# Side-chain substitutions in a minibinder against oxidized purine nucleoside triphosphate hydrolase

The target, oxidized purine nucleoside triphosphate hydrolase from Actinomycetes: MLLRRGEDLLLGEKLTGFGAGRVVAPGGHVEPGESPLAAAVRETHEETGLAVHDATLCARLEFTFPARPAWDLRLEVFTSTTHTGALTPSSELAPWWCPVRDLPLDRMWDDDRYWLARVLDGERLQGRFVYAPDNETVQHADLQPLDPA

The starting binder, 87 residues long: LSRSIRELEELLRRADEPLRKWFIALARVQVRRYLEGIDPRSLQESIIRTVDRFGRSSEPYAPAIAEIIAVLEEMSDEEIIEFVERQ

Predicted complex (target, then binder):
Amino acid sequence: MLLRRGEDLLLGEKLTGFGAGRVVAPGGHVEPGESPLAAAVRETHEETGLAVHDATLCARLEFTFPARPAWDLRLEVFTSTTHTGALTPSSELAPWWCPVRDLPLDRMWDDDRYWLARVLDGERLQGRFVYAPDNETVQHADLQPLDPA
Amino acid sequence: LSRSIRELEELLRRADEPLRKWFIALARVQVRRYLEGIDPRSLQESIIRTVDRFGRSSEPYAPAIAEIIAVLEEMSDEEIIEFVERQ
């Protein structure tokens, strides 16, 4: 979930699980019988206490980790400018409102360098990323305009 | 046992459970990053920075964060590591 408030983006340091220690936007796995949109809204509420409204799909991404195939995943990214509530602590994320002009890309997954700023500028993207054997750097990136719904 | 460690433990005992669990989880991440040599900052500086930006982003929790920072400012990196190990 890419939740915006004025010139700020909601980011957080991941405290547990896959990618702990990285800076990420709120999110998580889709549960059985749940849409990807519902999962993004639910995970944002669980991790930050914020109720997100009027979220829309902005990207579909596919990640391959040849050295660690169990990490392979597909991601649907949603954006919103509308929320209610106040940030509350959870054991999963240390969130803050991060200025869009000062994104900590060196703390985020390497693929974010390829797509995040473009999506924040209003592009809708689909992409495929292949990580290098170190599982930290993108070896191959392919980005295209998002197909119509 | 350090006086600052006791102060932090008591402060967290009075805090609500989500804040206490959040701080412990966050402190563990920063200790790991520090021991791995990933962050050029001191452990104290890294923890204070992380909690401060949350406190600036969450008005309801800002007073509790300020109390935590005040105690952290009196702690050495070694005292912070000892605190985390006790949890």

The site has two neighbouring parts. In one, the target offers hydrophobic Leu15 near acidic Glu13, the Ala20–Gly21 loop and basic Arg107. The other runs from Ala86 through a loop containing Pro89 into a strand bearing Trp96 and Trp97. The binder's second helix spans both parts, with Trp22 against the target's Pro89 and with Ala25, Leu26 and Val29 around the target's Leu15. Its third helix and the start of its fourth lie mainly along the second part.

All structures here, and every gain, loss or tie, are computed rather than measured. Each variant is made from the best design so far, the incumbent, and compared with it.

## Gln30→Met, Arg53→Trp, Ser58→Ala

With methionine in place of Gln30, tryptophan in place of Arg53 and alanine in place of Ser58, the modelled interface deteriorates sharply. Originally, Gln30 hydrogen-bonds to the target's Glu13, Arg53 forms a salt bridge with it, and Ser58 hydrogen-bonds to the backbone of target Leu87. The variant cannot be placed reliably, perhaps because those polar side chains are gone. The starting design remains the incumbent.

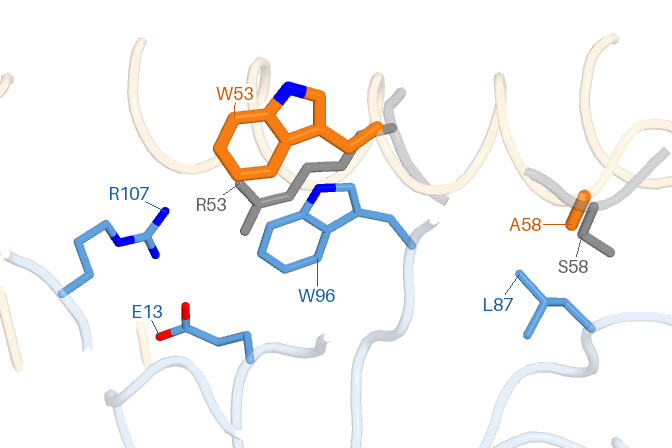
Tryptophan in place of Arg53 and alanine in place of Ser58, with old side chains gray, new ones orange, and target Glu13, Leu87, Trp96 and Arg107 blue. Only one of the repeated predictions is pictured each time, with dashes for its possible hydrogen bonds; the text follows the consensus of the predictions, so the two can differ.

## Trp22→Phe

Phenylalanine in place of Trp22 improves the modelled interface. The smaller ring keeps the contacts with target Pro89, Ser90 and Ala94, gives up a hydrogen bond to the Leu93 backbone, and reaches Leu15. The binder's Ala25 also meets target Ser91. A closer nonpolar fit seems to outweigh the lost bond, and this variant becomes the incumbent.

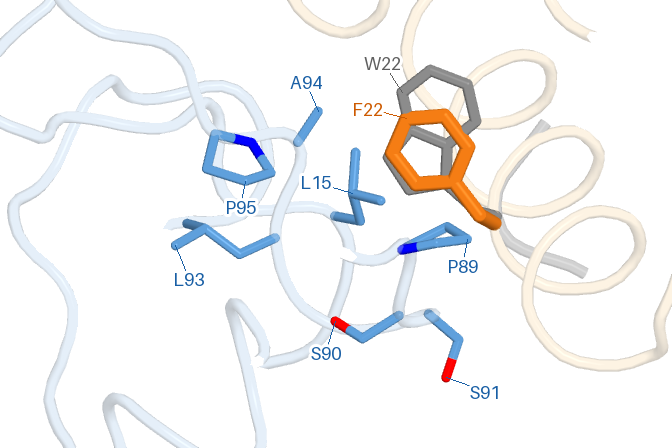
Phenylalanine in place of Trp22, among target Leu15, Pro89, Ser90, Leu93 and Ala94.

## Leu1→Pro, Val29→Leu, Arg49→His

This variant has proline in place of Leu1, leucine in place of Val29 and histidine in place of Arg49, and the modelled interface improves. Valine touches only target Leu15, whereas the longer leucine also reaches Glu13, Ala20 and Gly21. Binder Thr50 gains a hydrogen bond to target Glu13, while binder Arg32 loses one to the target's Ala20 backbone. Positions 1 and 49 make no lasting contact, so Leu29 is the likeliest contributor, though it is not tested alone. All three substitutions carry forward.

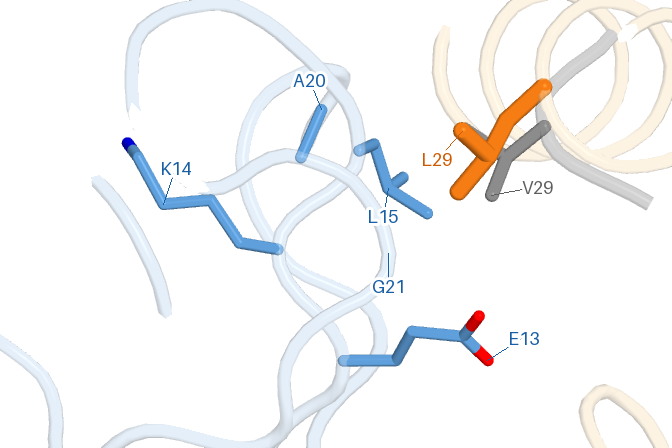
Leucine in place of Val29, beside target Glu13, Leu15, Ala20 and Gly21.

## Phe22→Tyr, Leu26→Trp, Phe54→Met

Given tyrosine in place of Phe22, tryptophan in place of Leu26 and methionine in place of Phe54, the modelled interface deteriorates greatly. Met54 keeps its predecessor's partners and Trp26 adds target Glu13, but binder positions 22 and 25 both lose target Leu15. Extra bulk on the second helix may disturb the fit around that leucine.

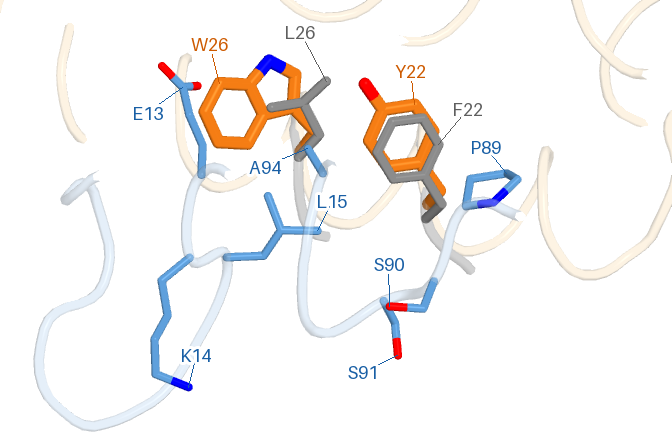
Tyrosine in place of Phe22 and tryptophan in place of Leu26, near target Glu13, Leu15 and Pro89.

## Ser57→Ala, Tyr61→His

Alanine in place of Ser57 and histidine in place of Tyr61 make the modelled interface deteriorate severely. Alanine lacks the hydroxyl that can bond to the target's Trp97 backbone, and histidine retains target Pro89 but not Thr88. Binder Phe54 and Pro60 also lose target Leu87 and Ala86, respectively, suggesting that this whole edge loosens.

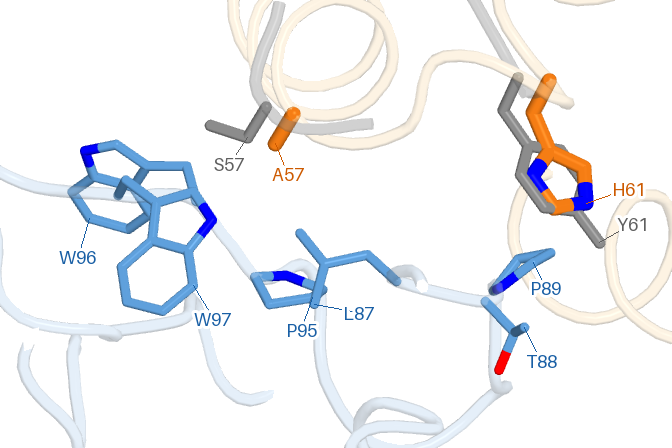
Alanine in place of Ser57 and histidine in place of Tyr61, with target Thr88, Pro89, Trp96 and Trp97.

## Ala25→Val

Valine in place of Ala25 leaves the modelled interface essentially unchanged. It meets the same target residues, Leu15 and Ser91, while binder Phe22 and Leu29 shed some packing. The added bulk appears tolerated without benefit, and the incumbent keeps alanine.

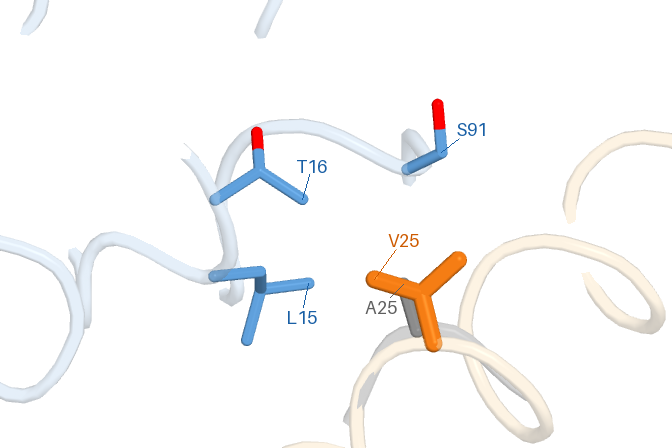
Valine in place of Ala25, next to target Leu15, Thr16 and Ser91.

## Pro60→Glu, Tyr61→Asn

With glutamate in place of Pro60 and asparagine in place of Tyr61, the modelled interface deteriorates. The original rings, at the start of the fourth helix, rest against target Ala86, Thr88 and Pro89. Their polar replacements only graze that loop, probably because they offer less nonpolar surface.

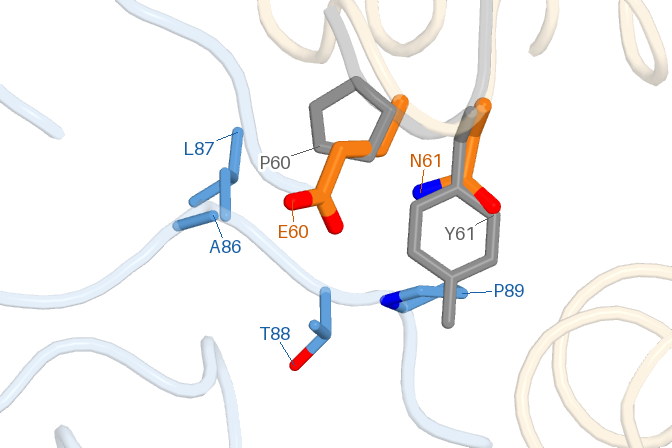
Glutamate in place of Pro60 and asparagine in place of Tyr61, along target Ala86 to Pro89.

## Leu26→Ala, Arg33→Met

Here alanine stands in place of Leu26 and methionine in place of Arg33, and the modelled interface holds about level. Ala26 still reaches target Leu15. Met33 removes a positive charge near target Arg107 but makes only glancing contacts. The two effects may cancel or may both be small. Neither substitution is kept.

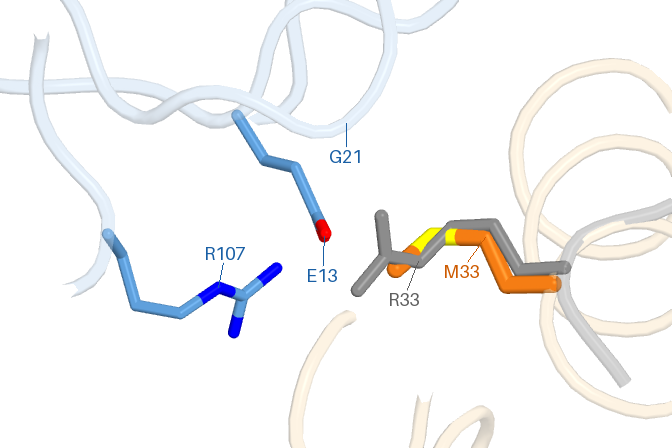
Methionine in place of Arg33, near target Glu13, Gly21 and Arg107.

## Leu29→Thr

Threonine in place of Leu29 causes the modelled interface to deteriorate. A hydrogen bond to the target's Leu15 backbone replaces packing across Glu13, Leu15, Ala20 and Gly21. This lone substitution suggests that nonpolar reach is worth more here than an added polar bond.

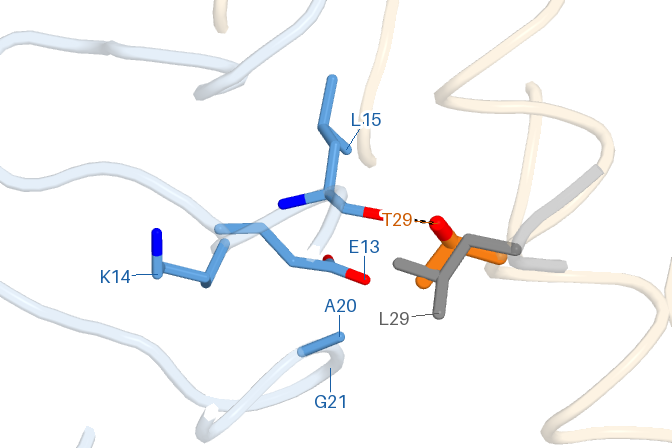
Threonine in place of Leu29, facing target Glu13, Leu15, Ala20 and Gly21.

## Arg28→Glu, Ile38→Arg, Glu85→Arg

With glutamate in place of Arg28, arginine in place of Ile38 and arginine in place of Glu85, the modelled interface is much the same. None of these positions steadily touches the target, before or after. Binder Leu29 loses target Glu13, Ala20 and Gly21 at no evident cost, which the contacts do not explain. The incumbent stands.

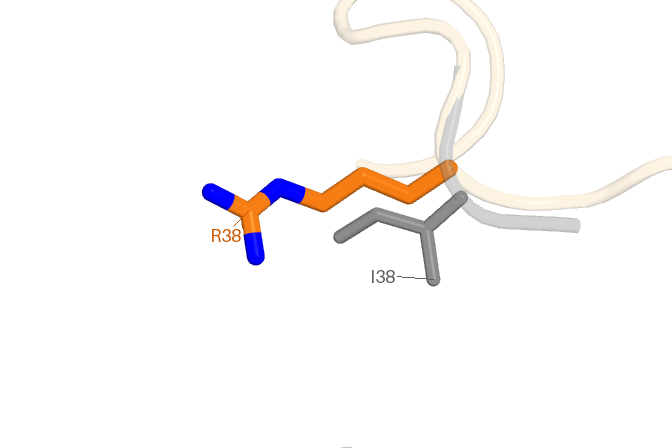
Arginine in place of Ile38, with no target residue near enough to draw.

## Phe22→Tyr, Ala25→Leu

When tyrosine goes in place of Phe22 and leucine in place of Ala25, the modelled interface deteriorates. Tyr22 loses target Leu15 and Ser90, and Leu25 trades target Leu15 for Thr16. Binder Thr50 also loses its hydrogen bond to target Glu13. Again, larger side chains seem to fit poorly around the target's leucine.

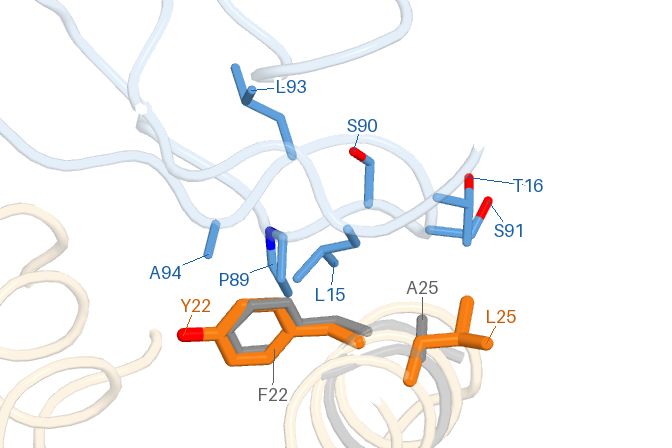
Tyrosine in place of Phe22 and leucine in place of Ala25, with target Leu15, Thr16, Pro89 and Ser91.

## Phe54→Val, Ser57→Gly

Valine in place of Phe54, paired with glycine in place of Ser57, makes the modelled interface deteriorate. Valine keeps target Pro89 and Pro95 and adds Ala94, but no longer reaches Leu87 or Thr88. Glycine gives up target Trp96 and the bond to the Trp97 backbone, and may also make the third helix less stable. Binder Pro18 and Leu19 come away from target Pro89.

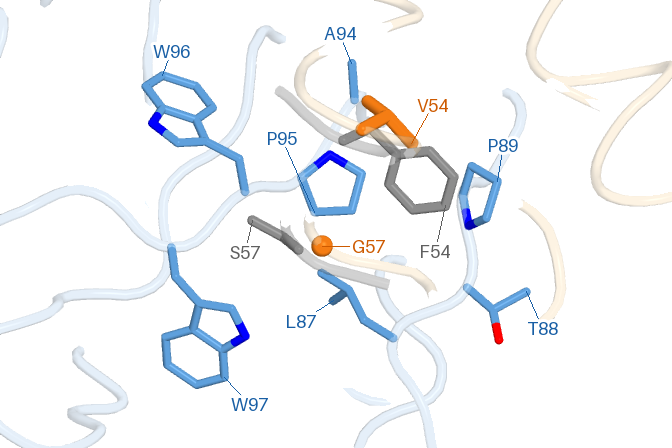
Valine in place of Phe54 and glycine in place of Ser57, against target Leu87, Pro89, Trp96 and Trp97.

## Gln30→Lys, Ile47→Val

With lysine in place of Gln30 and valine in place of Ile47, the modelled interface improves. The hydrogen bond from position 30 to target Glu13 becomes a salt bridge, while position 47 has no persistent partner either way. Charge pairing is the plausible cause, although the substitutions are not separated. Both enter the new incumbent.

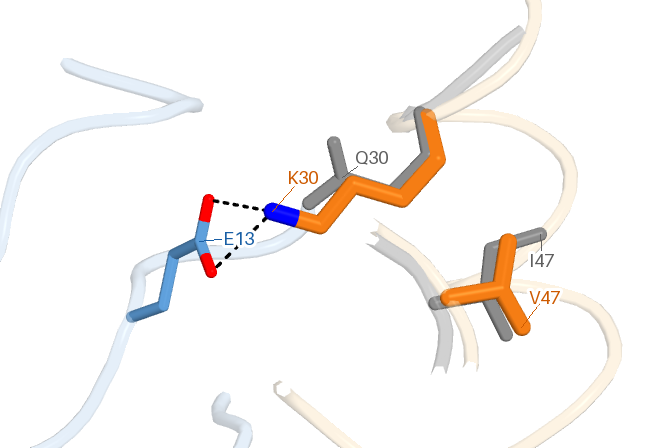
Lysine in place of Gln30 and valine in place of Ile47, with target Glu13.

## Ala25→Ser, Leu26→Phe

Serine in place of Ala25 accompanies phenylalanine in place of Leu26, and the modelled interface deteriorates. Ser25 gains a hydrogen bond to the target's Ser91 backbone but loses Leu15, and Phe26 finds no new partner. Either polarity at 25 or bulk at 26 could be responsible.

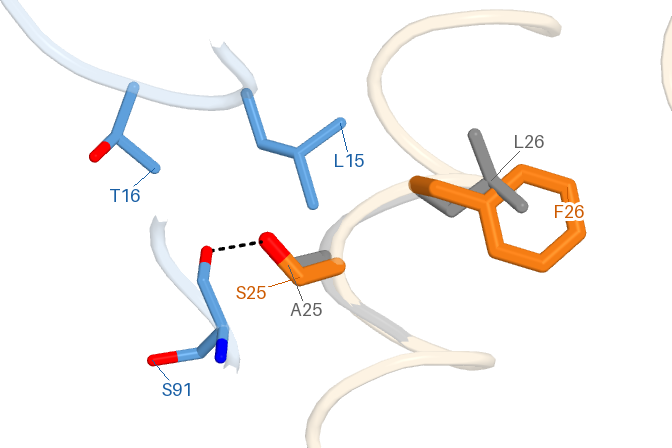
Serine in place of Ala25 and phenylalanine in place of Leu26, beside target Leu15, Thr16 and Ser91.

## Phe22→Tyr, Leu26→Phe, Phe54→Pro

This variant puts tyrosine in place of Phe22, phenylalanine in place of Leu26 and proline in place of Phe54, and the modelled interface deteriorates steeply. No dependable arrangement of the complex emerges. Proline removes a ring that lies across target Leu87, Thr88, Pro89 and Pro95 and may distort the third helix, while the other substitutions may crowd target Leu15.

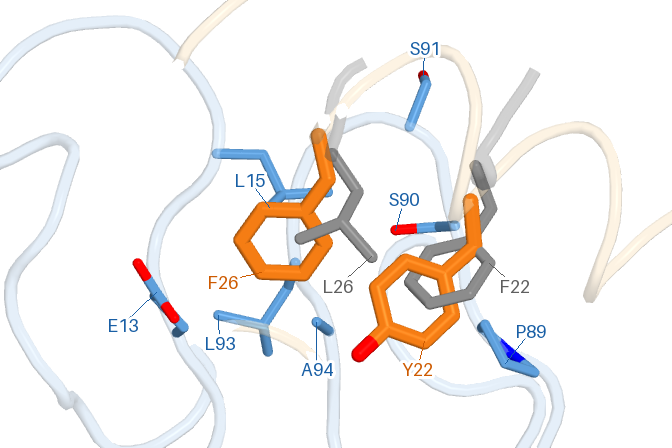
Tyrosine in place of Phe22 and phenylalanine in place of Leu26, near target Leu15, Pro89 and Ala94.

## Phe22→Asp, Lys30→Leu, Ser57→Thr

With aspartate in place of Phe22, leucine in place of Lys30 and threonine in place of Ser57, the modelled interface deteriorates drastically. The binder's position is too uncertain to show new contacts. Plausibly, aspartate brings charge into the nonpolar patch between target Leu15 and Pro89, leucine forfeits the salt bridge to Glu13, and threonine's methyl group hinders the approach to Trp97.

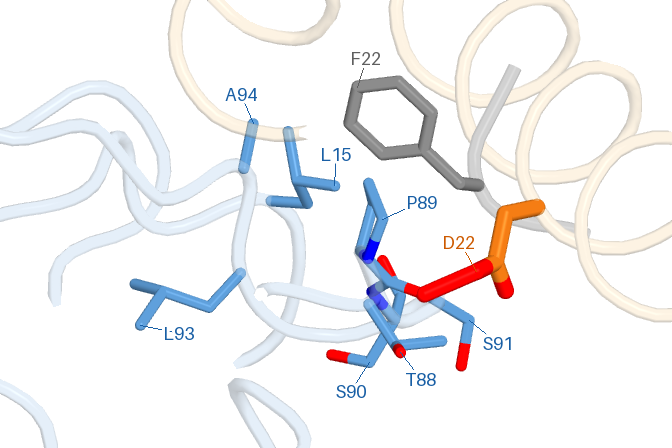
Aspartate in place of Phe22, among target Leu15, Pro89, Ser90 and Ala94.

## Leu29→Ile, Thr50→Glu

Isoleucine in place of Leu29 and glutamate in place of Thr50 make the modelled interface deteriorate greatly. Isoleucine keeps only target Leu15 and Ala20. Where threonine merely brushes target Glu13, Glu50 sets a negative charge beside it, and binder Arg53 loses its salt bridge there. Repulsion probably compounds the reduced packing.

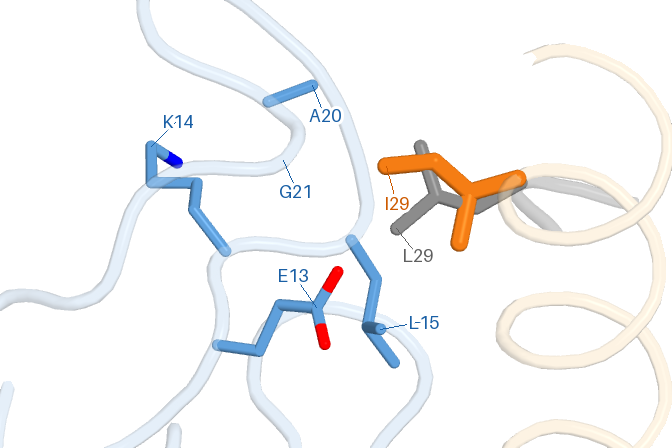
Isoleucine in place of Leu29, with target Glu13, Leu15, Ala20 and Gly21.

## The final design and what the target wants

The last incumbent is the best design overall: PSRSIRELEELLRRADEPLRKFFIALARLKVRRYLEGIDPRSLQESVIHTVDRFGRSSEPYAPAIAEIIAVLEEMSDEEIIEFVERQ

It carries Pro1, Phe22, Leu29, Lys30, Val47 and His49. Its modelled interface is far better than the starting one and is predicted with confidence.

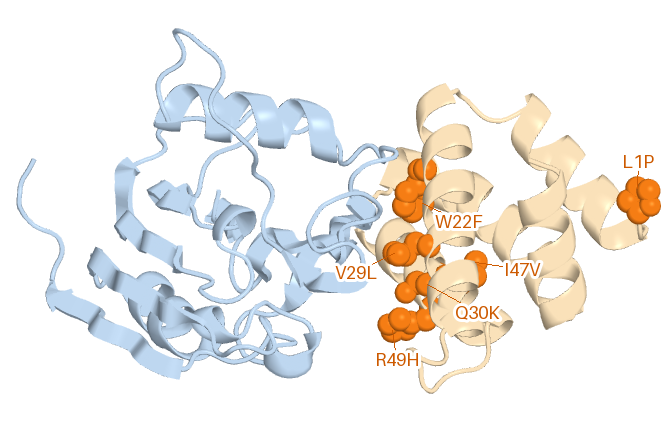
The final complex, with the target pale blue, the binder pale orange and side chains that differ from the start as orange spheres.

Around the target's Leu15, the predictions favor nonpolar side chains of matched size. At binder position 22, phenylalanine outperforms tryptophan, and at 29, leucine outperforms threonine, although each alternative makes a hydrogen bond. Position 25 accepts alanine or valine. Position 26 suits leucine and appears to tolerate alanine.

Near the target's Glu13, they favor positive charge, supplied by binder Lys30 and Arg53. Along the target's Pro89 loop and the following strand, they favor keeping the rings of binder Phe54, Pro60 and Tyr61, together with the small hydroxyl side chains of Ser57 and Ser58, residues that bond to the target's backbone. These preferences rest on combined substitutions, so each is less certain individually.

With the same caution, the predictions argue against tyrosine or aspartate at 22, leucine or serine at 25, aromatic bulk at 26, proline or glycine on the contact face of the third helix, and an acidic side chain facing the target's Glu13.